Interviewer: The starting design is a 67-residue minibinder against the small subunit of nitrite reductase (NADH) from Actinomycetes.

Target: MTAVLNATPDTTSGTASPTDLASSRAADPTWVAVCAATDLLPERPVAALVGAQQVAIVRTHDGQLHAVGNRDPFSGAYVLSRGIVGSVGEVPVLISPMFKQAFDLRTGQCLETSGVAVPTYAVRCDGGVVSIALGDRS

Starting binder: SNLPEISREQFHKMKREFLKENPDLKGMSEEEIRKEVRKFFREKFPEGVEEIYIEAFFLVIYEIVFN

Folding the sequences together gives this model.
């Protein structure tokens, strides 16, 4: 059974005042708190609902955080969080459990098929809380 | 275990076949659709398949029917 975390949008970000948010709203993304950093085991992806997007969140073995769309474009199923984390050379990848395509965790691009990619999302960890920015960064 | 793998082509062929065999899915509950999907997989793969195929198949069928 794959768990899906439900995230509540946090438009006020922990470091900004109401005045600062108003003055910068056009440029700043909305950050959504998702989980505690300790909920993310290395190399064990987690699915989360971030706004309207279902996102796969990955902590790689070196501690880096990544977030990609959870939909496998080759099957149409939201299952990338059930995949395997690995690498191809220096490229960190998430391998779909369906048909084994690898997606670059930094860019979302499929390594095997040009022109196929999954969205990526900005991720941060602040005070032990993992947050994801709304909106595709790729 | 060494359960069979389903190719991308077979997965989509099965999807088309399931939809053709079940024209009234919109009138069924989610639980009823899950049962029909599991029956379909038991018939196709008597030895079983990994659960990910069944779960993914159900999710894709559900989206097609209701979205």
């Amino acid at each position: 059974m794959t768990a899906v975390l439900n995230a509540t949008p946090d438009t006020t970000s922990g470091t900004a005042s109401p005045t600062d948010l108003a003055s910068s709203r056009a440029a700043d993304p909305t950050w959504v708190a998702v989980c505690a950093a300790t909920d993310l085991l290395p190399e064990r992806p987690v699915a989360a609902l971030v706004g309207a997007q279902q996102v796969a969140i990955v902590r790689t073995h070196d501690g880096q955080l990544h977030a990609v769309g959870n939909r496998d474009p080759f099957s149409g199923a939201y299952v990338l969080s059930r995949g395997i984390v690995g690498s191809v050379g220096e490229v960190p990848v998430l391998i779909s459990p369906m048909f084994k395509q690898a997606f670059d965790l930094r860019t979302g691009q499929c390594l095997e098929t040009s022109g196929v990619a999954v969205p990526t999302y900005a991720v941060r960890c602040d005070g032990g809380v993992v947050s994801i920015a709304l909106g595709d960064r790729s | 275990s060494n359960l069979p793998e389903i190719s991308r082509e077979q997965f989509h062929k099965m999807k088309r076949e399931f939809l053709k065999e079940n024209p009234d899915l919109k009138g069924m509950s989610e639980e009823e659709i899950r049962k029909e999907v599991r029956k379909f997989f038991r018939e196709k793969f008597p030895e079983g398949v990994e659960e990910i195929y069944i779960e993914a198949f159900f999710l894709v069928i559900y989206e097609i029917v209701f979205n």

How does it sit?

Designer: On the binder's first helix, Arg8 lies against target Phe74 and Phe99, Phe11 meets target Ser75, Met98 and Phe99, and His12 hydrogen-bonds to the target's Phe74 backbone. On its third helix, Ile52 rests on target Pro97, Tyr53 and Ala56 on target Met98, and Val60 on target Gly76 and Ala77, while Glu55 forms a salt bridge with target Arg82. All structures and binding changes here are computed, not measured.

Interviewer: What does methionine in place of the binder's Val60 do?

Designer: It ranks far lower, and the binder can no longer be placed reliably. Valine sits against target Gly76 and Ala77, where a longer side chain probably lacks room.

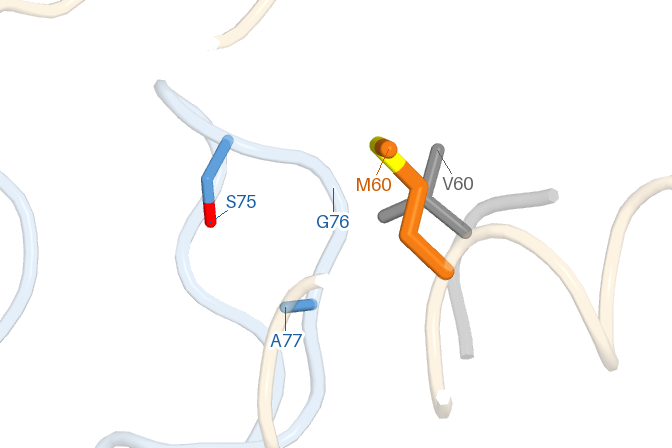
Methionine (orange) in place of Val60 (gray), with target Ser75, Gly76 and Ala77 in blue. Only one of the repeated predictions is pictured each time, with dashes for its possible hydrogen bonds; the text follows the consensus of the predictions, so the two can differ.

Interviewer: And glutamine in place of Arg8, with arginine in place of Lys44?

Designer: The pair is computed to be favorable and becomes the current lead. Gln8 keeps arginine's contacts with target Phe74 and Phe99, and position 44, on the second helix, has no lasting contact either way. The contacts don't explain the gain.

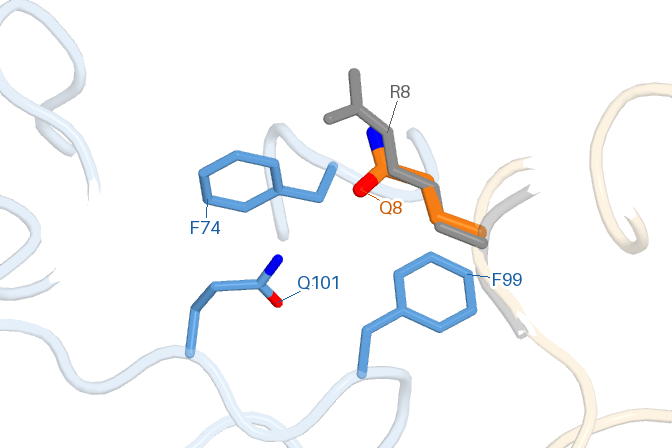
Glutamine in place of Arg8, beside target Phe74, Phe99 and Gln101.

Interviewer: What about leucine in place of Phe11 and glutamate in place of Ala56?

Designer: That is predicted to be severely damaging, leaving no dependable binding arrangement. Both original residues touch target Met98. Losing an aromatic ring or burying a charge there could each be responsible.

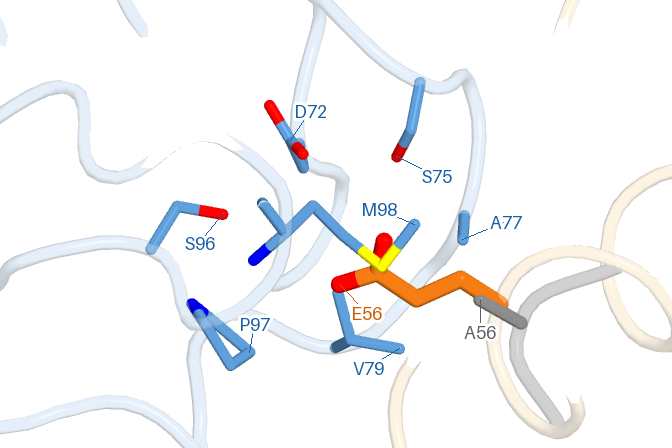
Glutamate in place of Ala56, overlaid on the earlier pose near target Ala77, Pro97 and Met98.

Interviewer: How does valine in place of His12 fare?

Designer: The modelled interface deteriorates sharply. Histidine hydrogen-bonds to the target's Phe74 backbone and leans on Ser75 next to it. Valine's short, nonpolar side chain keeps neither contact, which probably accounts for the loss.

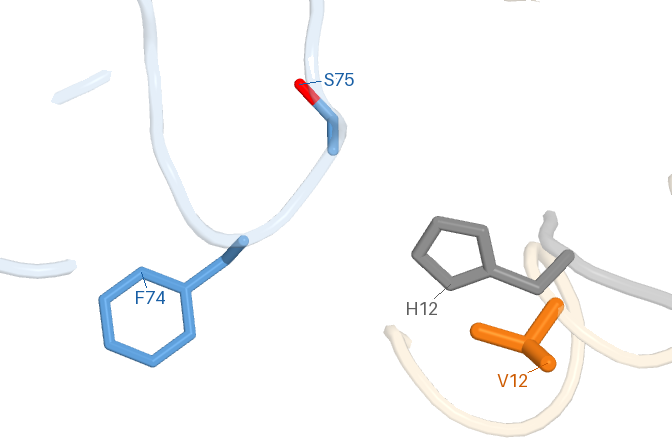
Valine in place of His12, with target Phe74 and Ser75.

Interviewer: And arginine in place of Glu63, on the third helix?

Designer: It ranks lower. Glutamate only grazes target Gly76 and Tyr78, whereas arginine settles against that tyrosine. The added contact doesn't pay, for reasons that are unclear.

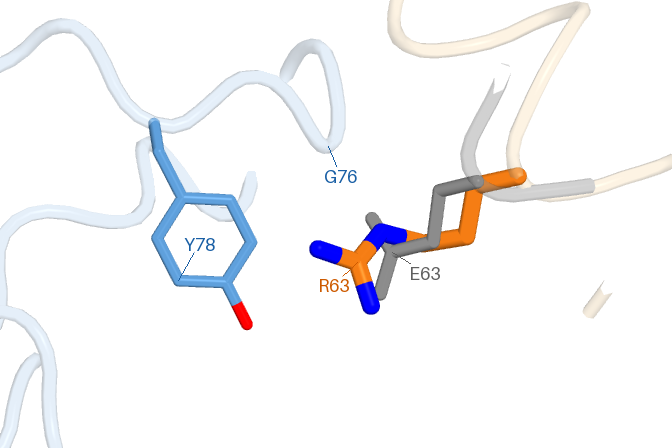
Arginine in place of Glu63, near target Gly76 and Tyr78.

Interviewer: This step puts isoleucine in place of Tyr53 and leucine in place of Glu55. What happens?

Designer: It is computed to be strongly unfavorable. Isoleucine scarcely reaches target Met98, and leucine touches target Arg82 but cannot pair with its charge. Either loss could matter.

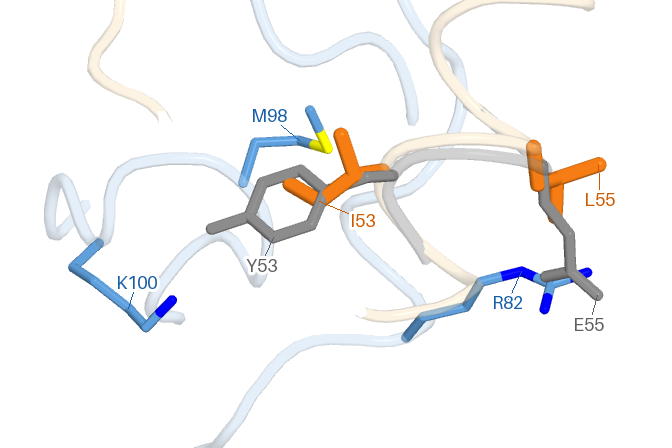
Leucine in place of Glu55 and isoleucine in place of Tyr53, with target Arg82, Met98 and Lys100.

Interviewer: What about leucine in place of Phe11 alone?

Designer: It ranks far lower, with no trustworthy placement, so this replacement does harm even without glutamate at 56. The broad ring seems necessary to span target Ser75, Met98 and Phe99.

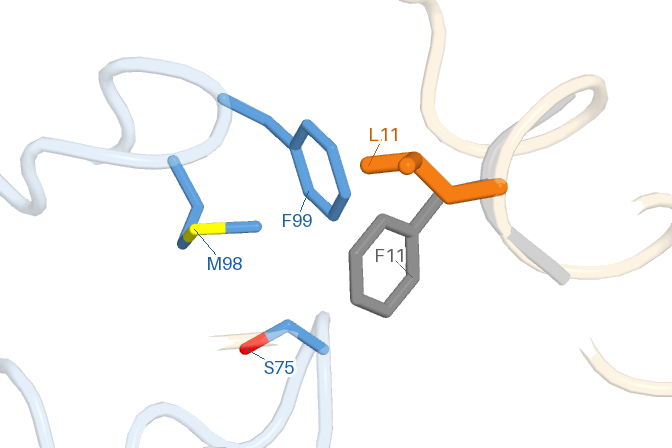
Leucine in place of Phe11, overlaid on the earlier pose beside target Ser75, Met98 and Phe99.

Interviewer: And leucine in place of Ile6, with phenylalanine in place of Val60?

Designer: The modelled interface deteriorates greatly. Loop position 6 stays peripheral, while phenylalanine loses valine's hold on target Gly76 and Ala77. Binder Tyr53 gains a hydrogen bond to the target's Met98 backbone, but binder His12 slips off target Ser75. The bulky ring may be shifting the binder.

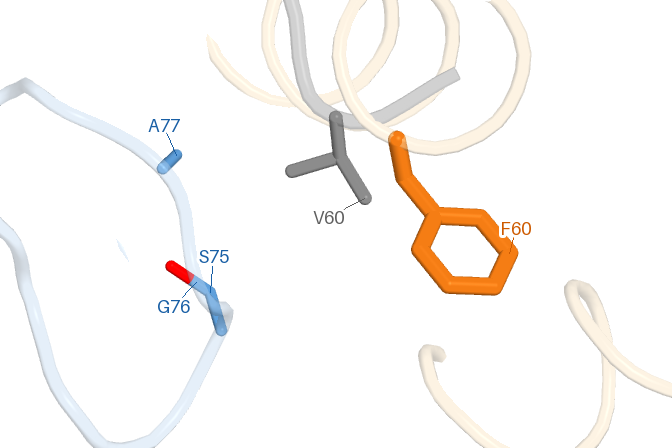
Phenylalanine in place of Val60, with target Ser75, Gly76 and Ala77.

Interviewer: What of leucine in place of Phe57 and glutamate in place of Ile64?

Designer: Together they are predicted to be advantageous, and both join the current lead. Neither third-helix position holds a contact with the target, before or after. Binder Gln8 gains a hydrogen bond to the target's Phe74 backbone, so the effect may be indirect.

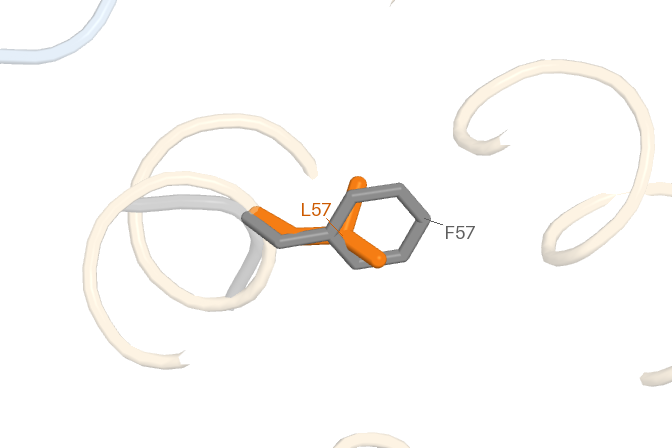
Leucine in place of Phe57, with no target residue near enough to draw.

Interviewer: How about glycine in place of Ala56 and glutamate in place of Leu59?

Designer: They are predicted to be tolerated, ranking about level, so the current lead stands. Leucine only brushes target Tyr78 and Val79; glutamate rests on target Ala77 and Tyr78 and hydrogen-bonds to the latter's backbone. But glycine loosens the contact with target Met98, and binder Gln8 loses its hydrogen bond. Gains and losses may cancel.

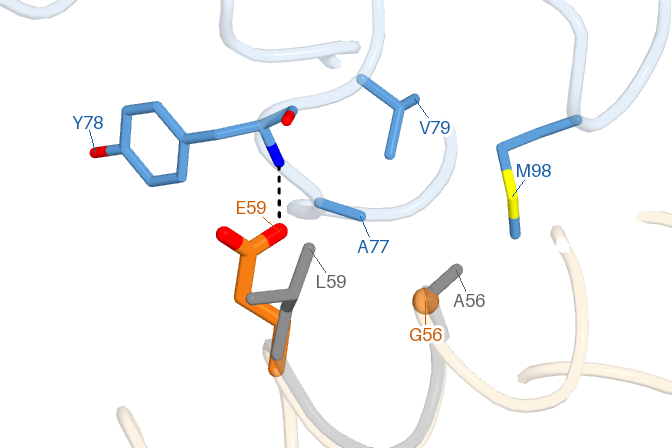
Glutamate in place of Leu59 and glycine in place of Ala56, with target Ala77, Tyr78, Val79 and Met98.

Interviewer: And glutamine in place of Leu59?

Designer: The modelled interface improves, making this the current lead. A glancing contact becomes a hydrogen bond to the target's Tyr78 backbone, a natural partner for an amide. That apparently outweighs losing the hydrogen bond from binder Gln8.

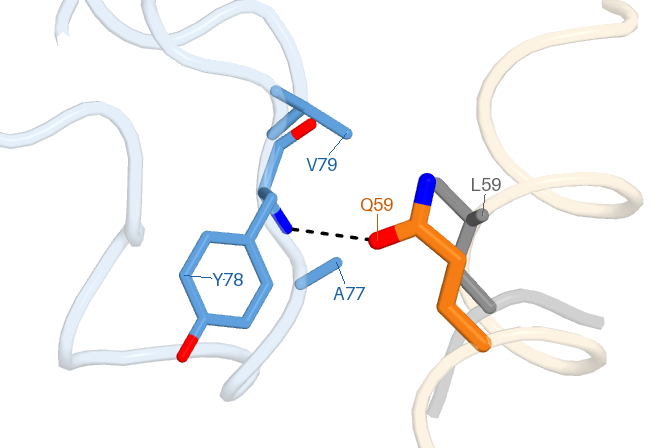
Glutamine in place of Leu59, beside target Ala77, Tyr78 and Val79.

Interviewer: What follows from methionine in place of Ser7 and glutamate in place of Ile52?

Designer: The step is computed to be highly unfavorable, and the binder's position becomes uncertain. Ser7, in a loop, only skims target Phe99, but Ile52 now nestles among target Val79, Arg82, Pro97 and Met98. A charge in that largely nonpolar patch is the likelier cause, though it isn't tested alone.

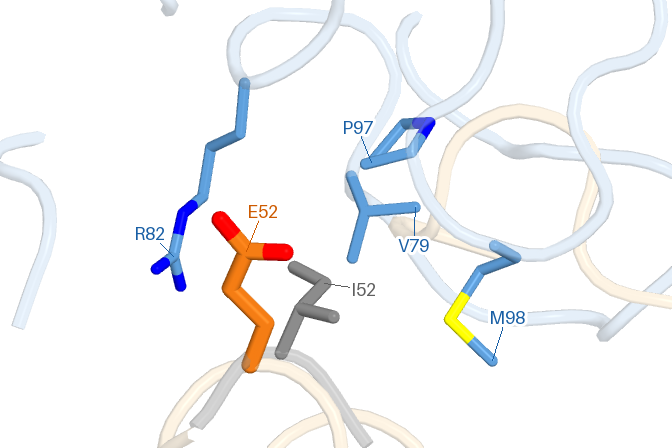
Glutamate in place of Ile52, overlaid on the earlier pose among target Val79, Arg82, Pro97 and Met98.

Interviewer: And tryptophan in place of both Gln8 and Glu55?

Designer: The design ranks lower. Trp8 keeps contact with target Phe74 and Phe99 and adds a hydrogen bond to the Phe74 backbone. Trp55 spreads over target Met1, Val79 and Arg82, but the salt bridge is gone, which may cost more than the new packing returns.

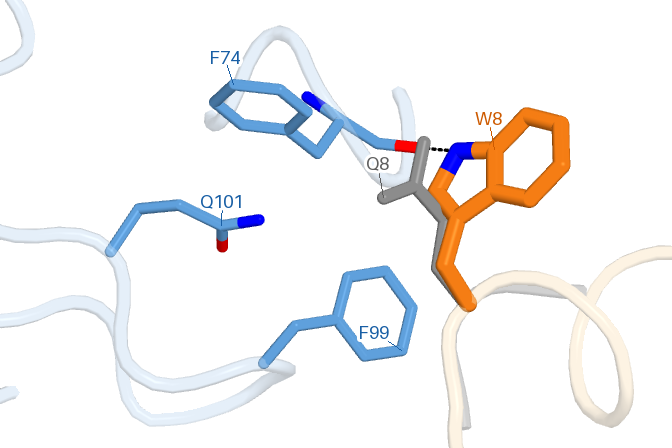
Tryptophan in place of Gln8, with target Phe74, Phe99 and Gln101.

Interviewer: What about phenylalanine in place of Gln8 and lysine in place of Glu55?

Designer: That is predicted to be very damaging. Phe8 retains glutamine's packing partners, while lysine brings a positive charge close to target Arg82. Attraction turning into repulsion is the plausible reason.

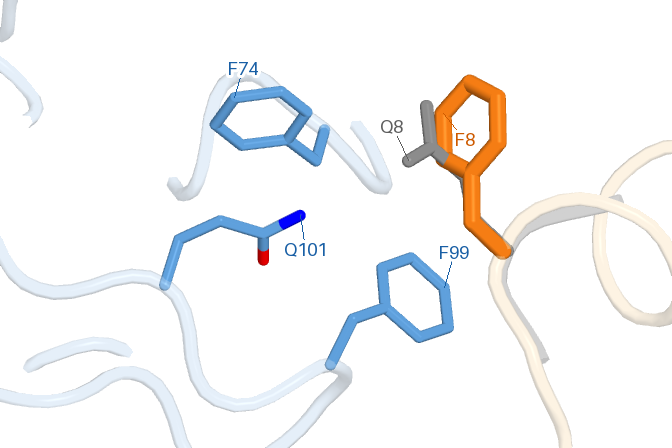
Phenylalanine in place of Gln8, near target Phe74, Phe99 and Gln101.

Interviewer: And valine in place of Gln59, with leucine in place of Val60?

Designer: The modelled interface deteriorates markedly. Val59 touches target Tyr78 without the backbone hydrogen bond. Leu60 shifts from target Ala77 toward Ser75, which binder Phe11 no longer contacts, suggesting crowding.

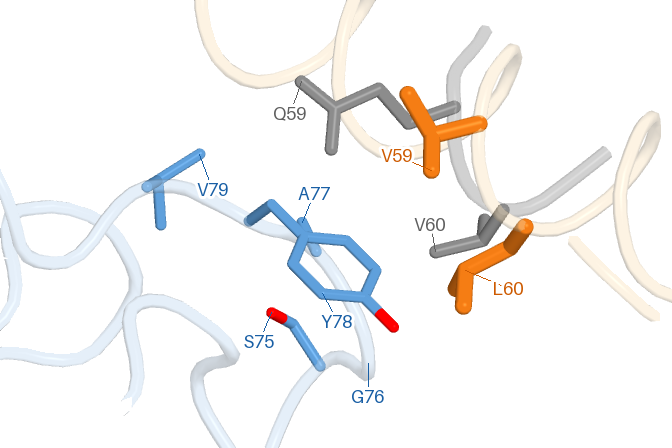
Leucine in place of Val60 and valine in place of Gln59, along target Ser75 to Val79.

Interviewer: How does asparagine in place of Arg34 do?

Designer: It is computed to be about neutral and isn't kept. Neither residue engages the target from this second-helix position. Elsewhere, binder Gln8 hydrogen-bonds to target Gln101 and binder Gln59 adds packing, without evident benefit.

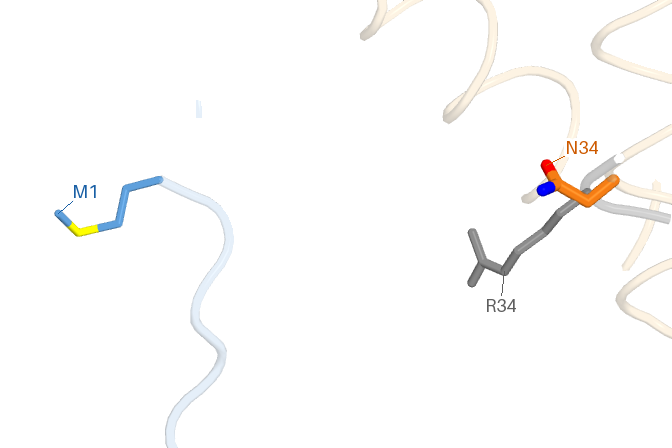
Asparagine in place of Arg34, with target Met1.

Interviewer: And phenylalanine in place of Ile6, with isoleucine in place of Tyr53?

Designer: This pair ranks lower. Position 6 still just brushes target Met98 and Phe99, and position 53 still rests on that methionine, so the contacts offer no clear explanation.

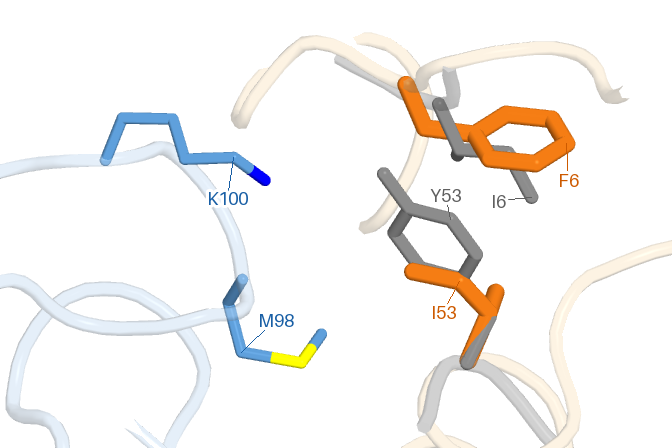
Isoleucine in place of Tyr53 and phenylalanine in place of Ile6, with target Met98 and Lys100.

Interviewer: Which design comes out best?

Designer: The one carrying Gln8, Arg44, Leu57, Gln59 and Glu64. It ranks far higher than the start, with a confidently predicted interface.

Its sequence: SNLPEISQEQFHKMKREFLKENPDLKGMSEEEIRKEVRKFFRERFPEGVEEIYIEALFQVIYEEVFN

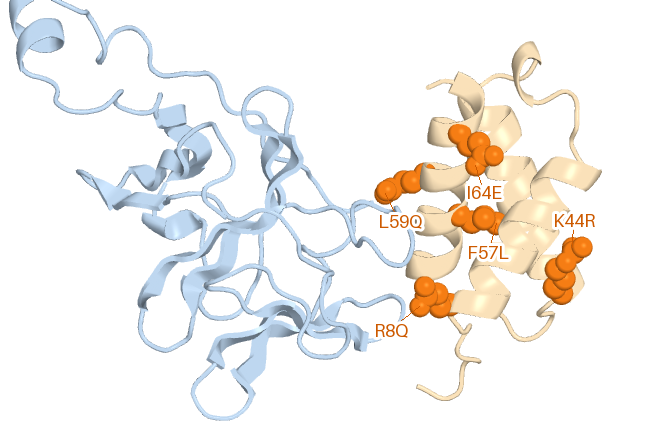
The final complex, with the target pale blue, the binder pale orange and side chains differing from the start as orange spheres.

Interviewer: What does this target want from a binder?

Designer: The predictions favor a close nonpolar fit around target Pro97, Met98 and Phe99, with an aromatic ring at binder position 11. On the evidence of paired replacements, they also favor keeping hydrophobic Ile52, aromatic Tyr53 and small Ala56. Position 60 suits compact valine, since every variant with something larger ranks far lower.

Around that core, they favor specific polar partners: binder His12 and Gln59 for the target backbone at Phe74 and Tyr78, and negatively charged Glu55 for target Arg82, although position 55 never changes alone. Binder position 8 keeps its packing with varied side chains.

They argue against shrinking Phe11 or His12, putting charge into the core, or making positions 55 or 63 positive. Extra contact alone does not ensure better predicted binding.